The target is an HTH gntR-type domain-containing protein from Streptomycetaceae.

Target sequence: MAEYEWQRIARTIEEEIRSGRIPPGGALPGIVRLAEARGVADRTVRRALRDLRERGLIETLPHKGSFVVDPLPSTTAPEADQPSG

Starting antibody Fv, numbered sequentially along each chain: VH: EVQLQESGPSLVKPSQTLSLTCSVTGDSVTRRFWSWIRKFPGNKLEYMGYITFDGDTDYHPSLKSRISITRDTSKNQYYLQLNSVTTEDTATYYCARFQMFYWGQGTSVTVSS VL: DIVLTQSPATLSVTPGDSVSLSCRASQSVYEELHWYQQKSHESPRLLIKYGDTLHSGIPSRFSGSGSGTDFTLSINSVETEDFGMYFCQQLDYWPLTFGGGTKLEIK

In silico complex, binder last:
Amino acid sequence: MAEYEWQRIARTIEEEIRSGRIPPGGALPGIVRLAEARGVADRTVRRALRDLRERGLIETLPHKGSFVVDPLPSTTAPEADQPSG
Amino acid sequence: EVQLQESGPSLVKPSQTLSLTCSVTGDSVTRRFWSWIRKFPGNKLEYMGYITFDGDTDYHPSLKSRISITRDTSKNQYYLQLNSVTTEDTATYYCARFQMFYWGQGTSVTVSS
Amino acid sequence: DIVLTQSPATLSVTPGDSVSLSCRASQSVYEELHWYQQKSHESPRLLIKYGDTLHSGIPSRFSGSGSGTDFTLSINSVETEDFGMYFCQQLDYWPLTFGGGTKLEIK
Repeated sequence: MAEYEWQRIARTIEEEIRSGRIPPGGALPGIVRLAEARGVADRTVRRALRDLRERGLIETLPHKGSFVVDPLPSTTAPEADQPSG
Repeated sequence: EVQLQESGPSLVKPSQTLSLTCSVTGDSVTRRFWSWIRKFPGNKLEYMGYITFDGDTDYHPSLKSRISITRDTSKNQYYLQLNSVTTEDTATYYCARFQMFYWGQGTSVTVSS
Repeated sequence: DIVLTQSPATLSVTPGDSVSLSCRASQSVYEELHWYQQKSHESPRLLIKYGDTLHSGIPSRFSGSGSGTDFTLSINSVETEDFGMYFCQQLDYWPLTFGGGTKLEIK
């Protein structure tokens, strides 16, 4: 199945995070810059960042942008939505 | 697995400094951003501010002159200091991990002569 | 500051009724809005995240809808444990703000 644009954006950002190109504690570009650089709408970037937040890879401040968590979590469960037991 | 617990005095006199501690288990205070929130009598909630994994802070504009949020990474704790309190600072104070998915139990603070 | 206006302020219902609670933002917050339940002497409990996504462990009788400025929390067939305060919170603008709450009480 073809992936949606937001899934592609989330996957490519995750690859940059895990490769260390955006290191733990490092800032992502803002939504507008990401949208321009990736050739997608702002809302597509917002959806991708939501996915990364739910998976515990980033934190987002509304007035300062998104930041990579340190250390990176396991890839087995979303950090923001991790169920107990 | 993430747990937060507030501690500190339940009674503070006007003009004094309110100091609260949040003890965190199941996560590191250096990994995420961490918040203080308070609930006033009458069920009004106010987001007071946060501290980042780099130690940067940002505060509600109405509190900027009186508030300080700090941390001690060796104890895995972060702190609220609110100076020059008045009876209007009477509230239940909560610590929470940013995005507010995990909240402490809350600690009730009364500011009274 | 973004003002979140919750209505009604109080909603009196009988267990088994279905209800909707409104949260209106003074400007668009996109999908960056969460719903919390708070019962007496308890911490807030996350119900719905990002306007429409049910939080893990929350009963399916709770649902959320809306985006931008108009958000709705729905409870299908209210149960006795559902009575209490309901708050919305936006996370798109600094400072972060909460709605004034809706009290759900037994009729």

All structures here were computer models, and the effects on binding were predicted from them rather than measured.

The first candidate put tyrosine in place of heavy-chain Phe101, a CDR-H3 residue with no steady target contact, and histidine in place of light-chain Tyr30, which lay against target Arg46 from CDR-L1. The predicted effect was positive, and this became the parent sequence. Tyr101 packed against target Glu54 and hydrogen-bonded to it, while His30 added a hydrogen bond to Arg46. Either polar ring may have helped by engaging this charged helix.

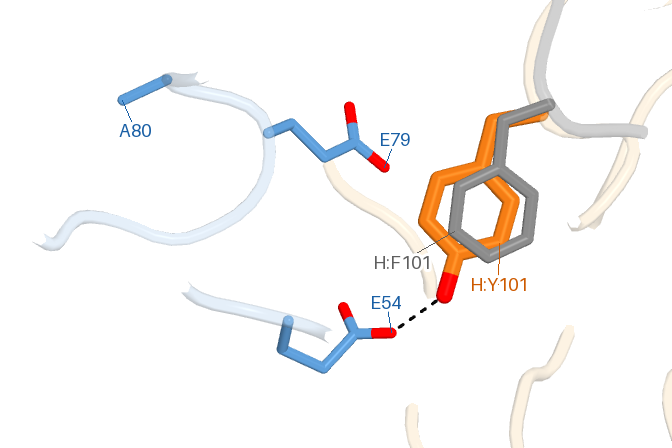
Tyrosine in place of heavy-chain Phe101 near target Glu54, with the old side chain gray, the new one orange and target residues blue. Only one of the repeated predictions is pictured each time, with dashes for its possible hydrogen bonds; a bond that most other predictions lack is treated as absent in the text.

Next came leucine in place of heavy-chain Tyr101, the partner of target Glu54, with aspartate in place of light-chain His30, the partner of target Arg46, and asparagine in place of non-contacting light-chain His55. The calculation strongly disfavored them. Asp30 formed a salt bridge with Arg46, but Leu101 and Asn55 held no contact. Losing the bond to Glu54 probably contributed.

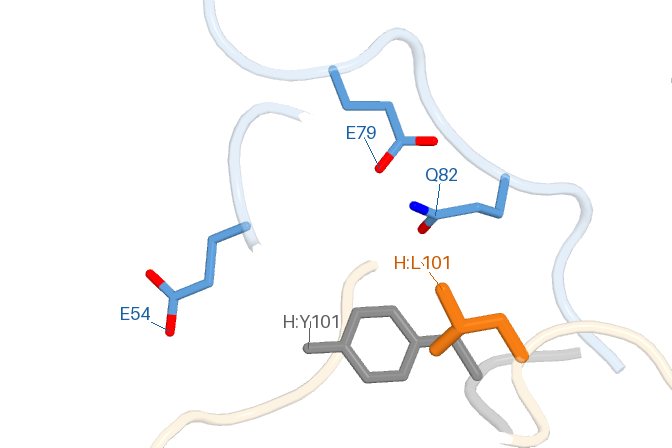
Leucine in place of heavy-chain Tyr101, with target Glu54, Glu79 and Gln82.

Another candidate had glutamine in place of light-chain Glu32, which formed a salt bridge with target Arg53, and tyrosine in place of light-chain Leu91, which grazed target Pro62. The predicted effect was neutral, so the parent stayed. Gln32 gave up the bridge, but Tyr91 hydrogen-bonded to Arg53, perhaps compensating.

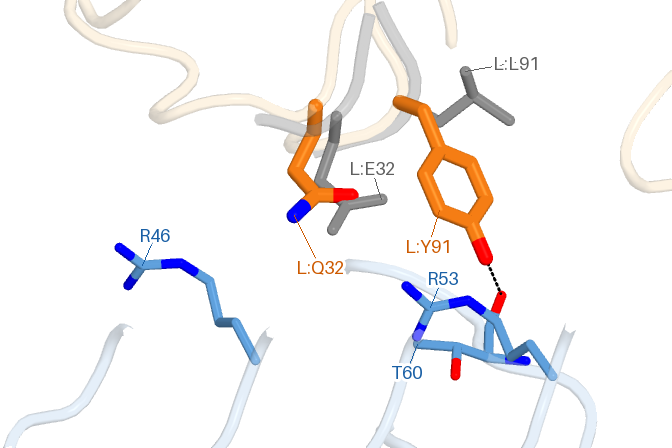
Tyrosine in place of light-chain Leu91 and glutamine in place of light-chain Glu32, with target Arg46, Arg53 and Thr60.

Leucine in place of heavy-chain Tyr101, still bonded to target Glu54 in the parent, was then paired with isoleucine in place of light-chain Thr53, which brushed target Arg50. This pair was disfavored. Neither new side chain kept a steady contact, suggesting that plain hydrocarbon offered little to the charged helix.

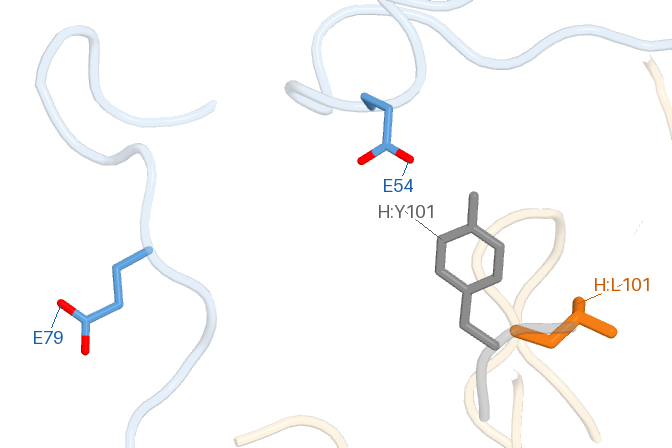
Leucine in place of heavy-chain Tyr101, with target Glu54 and Glu79.

Heavy-chain Asp58, in CDR-H2, had a hydrogen bond to target His63 and a salt bridge to target Lys64. Glycine went in its place, along with tyrosine in place of light-chain His30, beside target Arg46. The calculation showed no clear preference, and the parent was kept. Gly58 touched nothing, and Tyr30 lay on Arg46 without bonding. The lost polar contacts seemed dispensable.

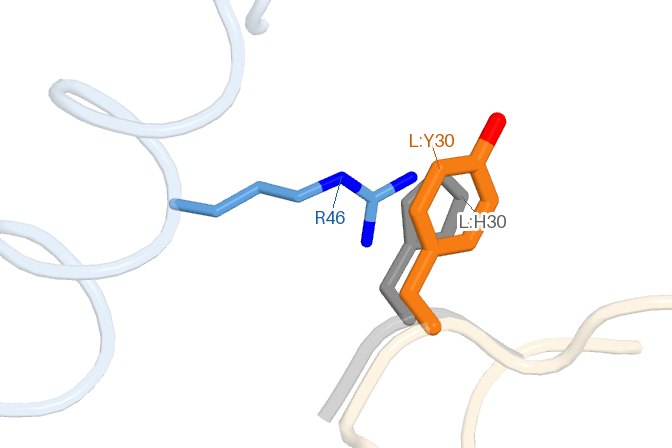
Tyrosine in place of light-chain His30, with target Arg46.

The next candidate put isoleucine in place of heavy-chain Tyr50, which rested on target Leu61 and bonded to target His63. It also had glutamate in place of light-chain Thr53, near target Arg50, and methionine in place of light-chain Asp92, salt-bridged to target Arg46. The predicted effect was negative. The pose shifted, Ile50 lost His63, and Met92 lost Arg46. Glu53 paired with Arg50 but sat close to target Glu54, where repulsion may have offset the gain.

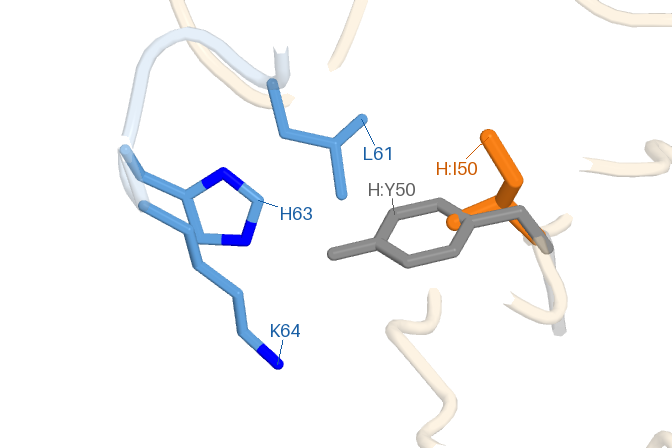
Isoleucine in place of heavy-chain Tyr50, with target Leu61, His63 and Lys64.

Then came asparagine in place of heavy-chain Gln99, which lightly touched target Arg53 and Glu59, and serine in place of light-chain Leu91, at the edge of target Pro62. The calculation favored this candidate, making it the parent sequence. Asn99 had no steady contact, Ser91 still only grazed Pro62, and heavy-chain bonds to Glu59 were lost. The contacts did not explain the gain.

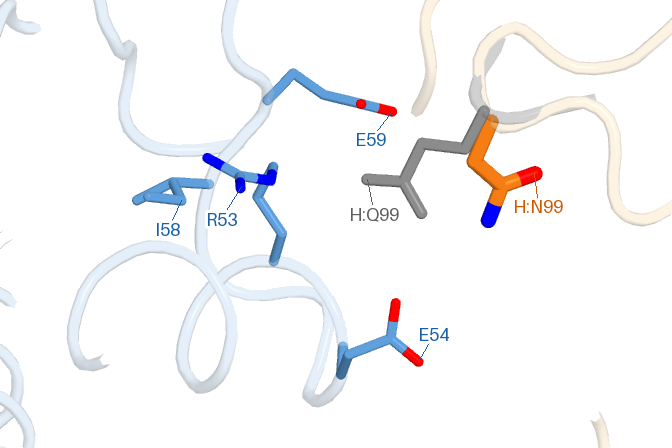
Asparagine in place of heavy-chain Gln99, with target Arg53, Glu54, Ile58 and Glu59.

Tyrosine in place of heavy-chain Gly26, which made no contact, was tried with arginine in place of light-chain Tyr93, which skimmed target Pro62. The prediction hardly moved, and the parent stood. Neither residue gained a partner, probably because both lay at the margins of the interface.

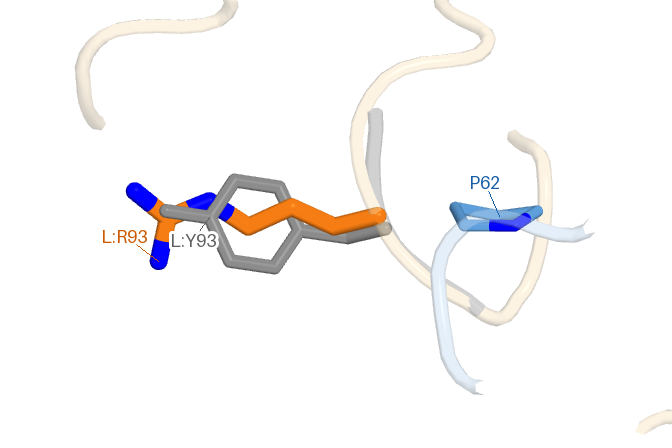
Arginine in place of light-chain Tyr93, with target Pro62.

Heavy-chain Phe98 packed from CDR-H3 against target Leu61. A candidate put leucine in its place, and aspartate in place of light-chain His30, the hydrogen-bond partner of target Arg46. Here the predicted effect was negative. Leu98 still met Leu61, and Asp30 traded packing and a hydrogen bond for a salt bridge. Flat rings may have fitted one or both sites better.

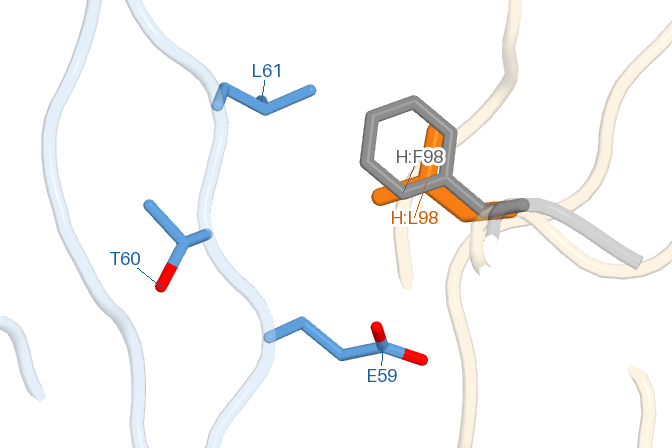
Leucine in place of heavy-chain Phe98, with target Glu59, Thr60 and Leu61.

Tyrosine was next put in place of both heavy-chain Arg32, salt-bridged to target Glu79, and heavy-chain Phe53, which lay against target Gly25, Val68 and Val69. The calculation disfavored the combination. Tyr32 lost the bridge, while Tyr53 bonded to the Gly25 backbone and left the valines. Either loss could have been responsible.

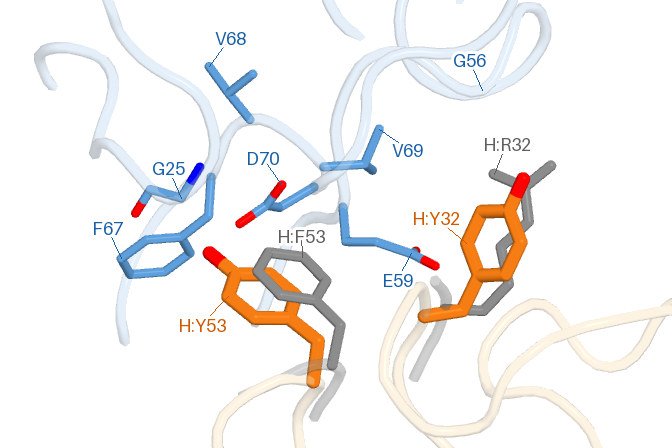
Tyrosines in place of heavy-chain Phe53 and Arg32, with target Gly25, Glu59, Val68 and Val69.

Tyrosine in place of heavy-chain Phe53, on that same patch, was also combined with aspartate in place of light-chain Glu31, which brushed target Arg46 and Arg50. The predicted effect was negative. Tyr53 bonded to the backbone of target Val68 and packed against Val69 and Asp70, and Asp31 formed a salt bridge with Arg50. Both Tyr53 candidates lost the contact between light-chain Leu96 and target Pro62, so the hydroxyl may have nudged the fit.

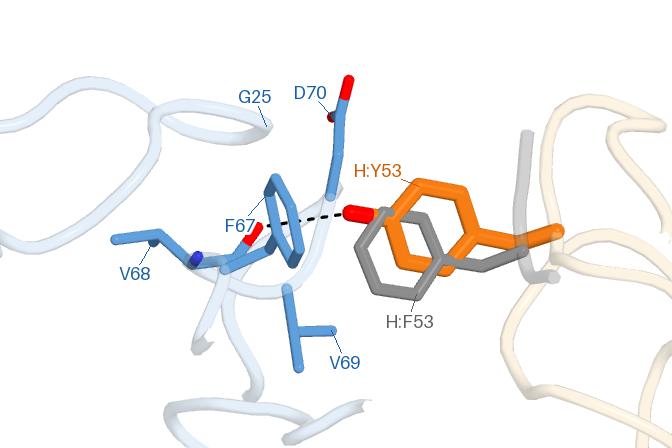
Tyrosine in place of heavy-chain Phe53, with target Gly25, Val68, Val69 and Asp70.

Light-chain Tyr50, in CDR-L2, lay across target Arg50 and Glu54 and hydrogen-bonded to Arg53 and Glu54. Glutamine went in its place, with leucine in place of heavy-chain Gly26 and methionine in place of light-chain Tyr93, both peripheral. This candidate was heavily disfavored. Gln50 kept only the packing on Arg50. Since the other sites stayed peripheral and had tolerated change before, losing Tyr50 was the likeliest cause.

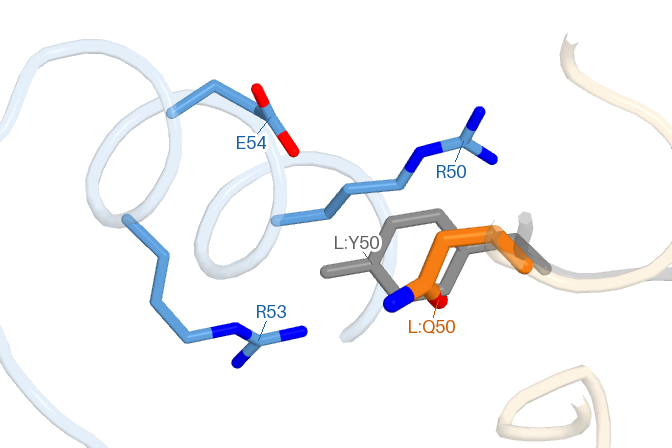
Glutamine in place of light-chain Tyr50, with target Arg50, Arg53 and Glu54.

The following candidate had histidine in place of heavy-chain Arg31, which packed on target Pro71 and bonded to its backbone. It also had glycine in place of heavy-chain Asp58, the partner of target His63 and Lys64, and tyrosine in place of heavy-chain Phe98, against target Leu61. The predicted effect was positive, giving a new parent sequence. His31 kept only the packing, and Gly58 made no contact. Tyr98 held Leu61 and added packing and a hydrogen bond to the backbone of target Thr60, while heavy-chain Phe33 regained its backbone bond to target Glu59. A firmer hold on this strand plausibly helped, though no substitution was tested alone.

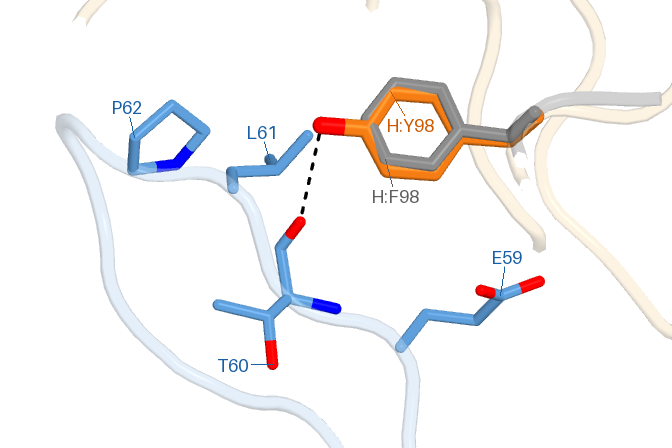
Tyrosine in place of heavy-chain Phe98, with target Glu59, Thr60, Leu61 and Pro62.

Tryptophan then went in place of heavy-chain Phe33, which lay against target Glu59, Leu61 and Phe67. With it came glutamine in place of heavy-chain Tyr50, on target Leu61 and His63, and tryptophan in place of light-chain Glu32, the partner of target Arg53. The predicted effect was strongly negative. The model could not place the antibody reliably, so crowding by the tryptophans remained only a guess.

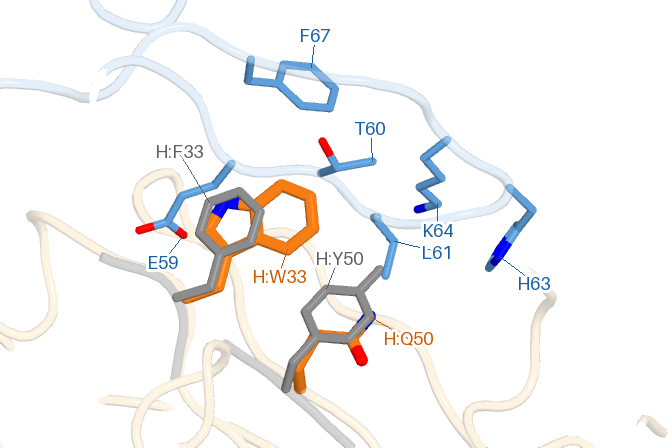
Tryptophan in place of heavy-chain Phe33 and glutamine in place of heavy-chain Tyr50, with target Glu59, Leu61, His63 and Phe67.

A further candidate put alanine in place of heavy-chain Tyr98, on target Thr60 and Leu61, and tyrosine in place of both light-chain His30, on target Arg46, and light-chain Leu96, on target Pro62. The calculation strongly disfavored it. The new tyrosines kept their packing, though the bond to Arg46 went, and Ala98 lost contact altogether. Tyr30 had been tolerated earlier, so the missing Tyr98 ring was the chief suspect, with Tyr96 not excluded.

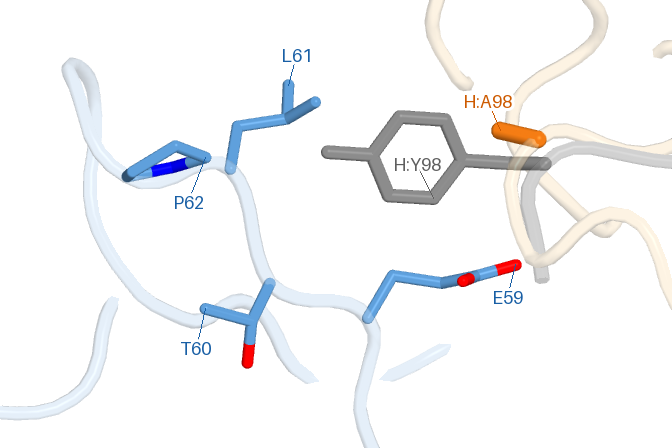
Alanine in place of heavy-chain Tyr98, with target Glu59, Thr60, Leu61 and Pro62.

The best design overall carried heavy-chain His31, Gly58, Tyr98, Asn99 and Tyr101 with light-chain His30 and Ser91. The calculation greatly favored it over the start and modelled its interface confidently.

Final sequence: VH: EVQLQESGPSLVKPSQTLSLTCSVTGDSVTHRFWSWIRKFPGNKLEYMGYITFDGDTGYHPSLKSRISITRDTSKNQYYLQLNSVTTEDTATYYCARYNMYYWGQGTSVTVSS VL: DIVLTQSPATLSVTPGDSVSLSCRASQSVHEELHWYQQKSHESPRLLIKYGDTLHSGIPSRFSGSGSGTDFTLSINSVETEDFGMYFCQQSDYWPLTFGGGTKLEIK

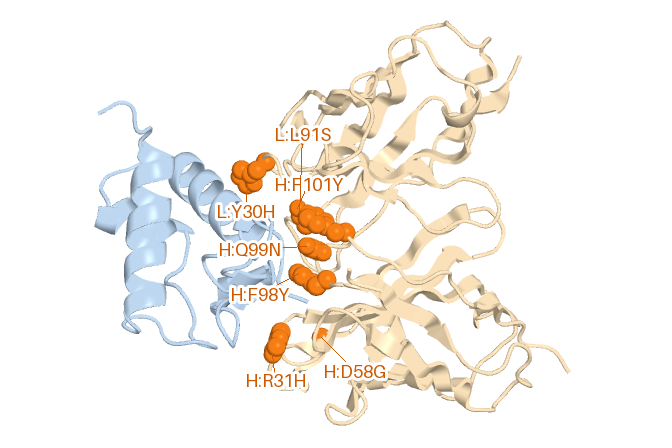
The final complex, with the target pale blue, the antibody pale orange and side chains that differ from the start as orange spheres.

Taken together, the predictions favored aromatic rings on the target's strands and neighboring loops. Heavy-chain Phe33, Tyr50 and Tyr98 surrounded target Leu61, with the tyrosine hydroxyls reaching His63 and the Thr60 backbone. Heavy-chain Phe53 covered target Val68 and Val69, and light-chain Trp94 and Leu96 met target His63 and Pro62.

On the charged helix, the predictions favored polar rings supported by complementary charges. Heavy-chain Tyr101 bonded to target Glu54, and light-chain Tyr50 spanned target Arg50, Arg53 and Glu54. Light-chain His30 and Asp92 engaged target Arg46, while light-chain Glu32 and Lys49 paired with target Arg53 and Glu54, respectively.

The substitutions to avoid, judging always from combinations, were those that removed the rings at heavy-chain 50, 98 or 101 or light-chain 50, added a hydroxyl to heavy-chain Phe53, or put aspartate at light-chain 30. A new salt bridge was no guarantee of better predicted binding.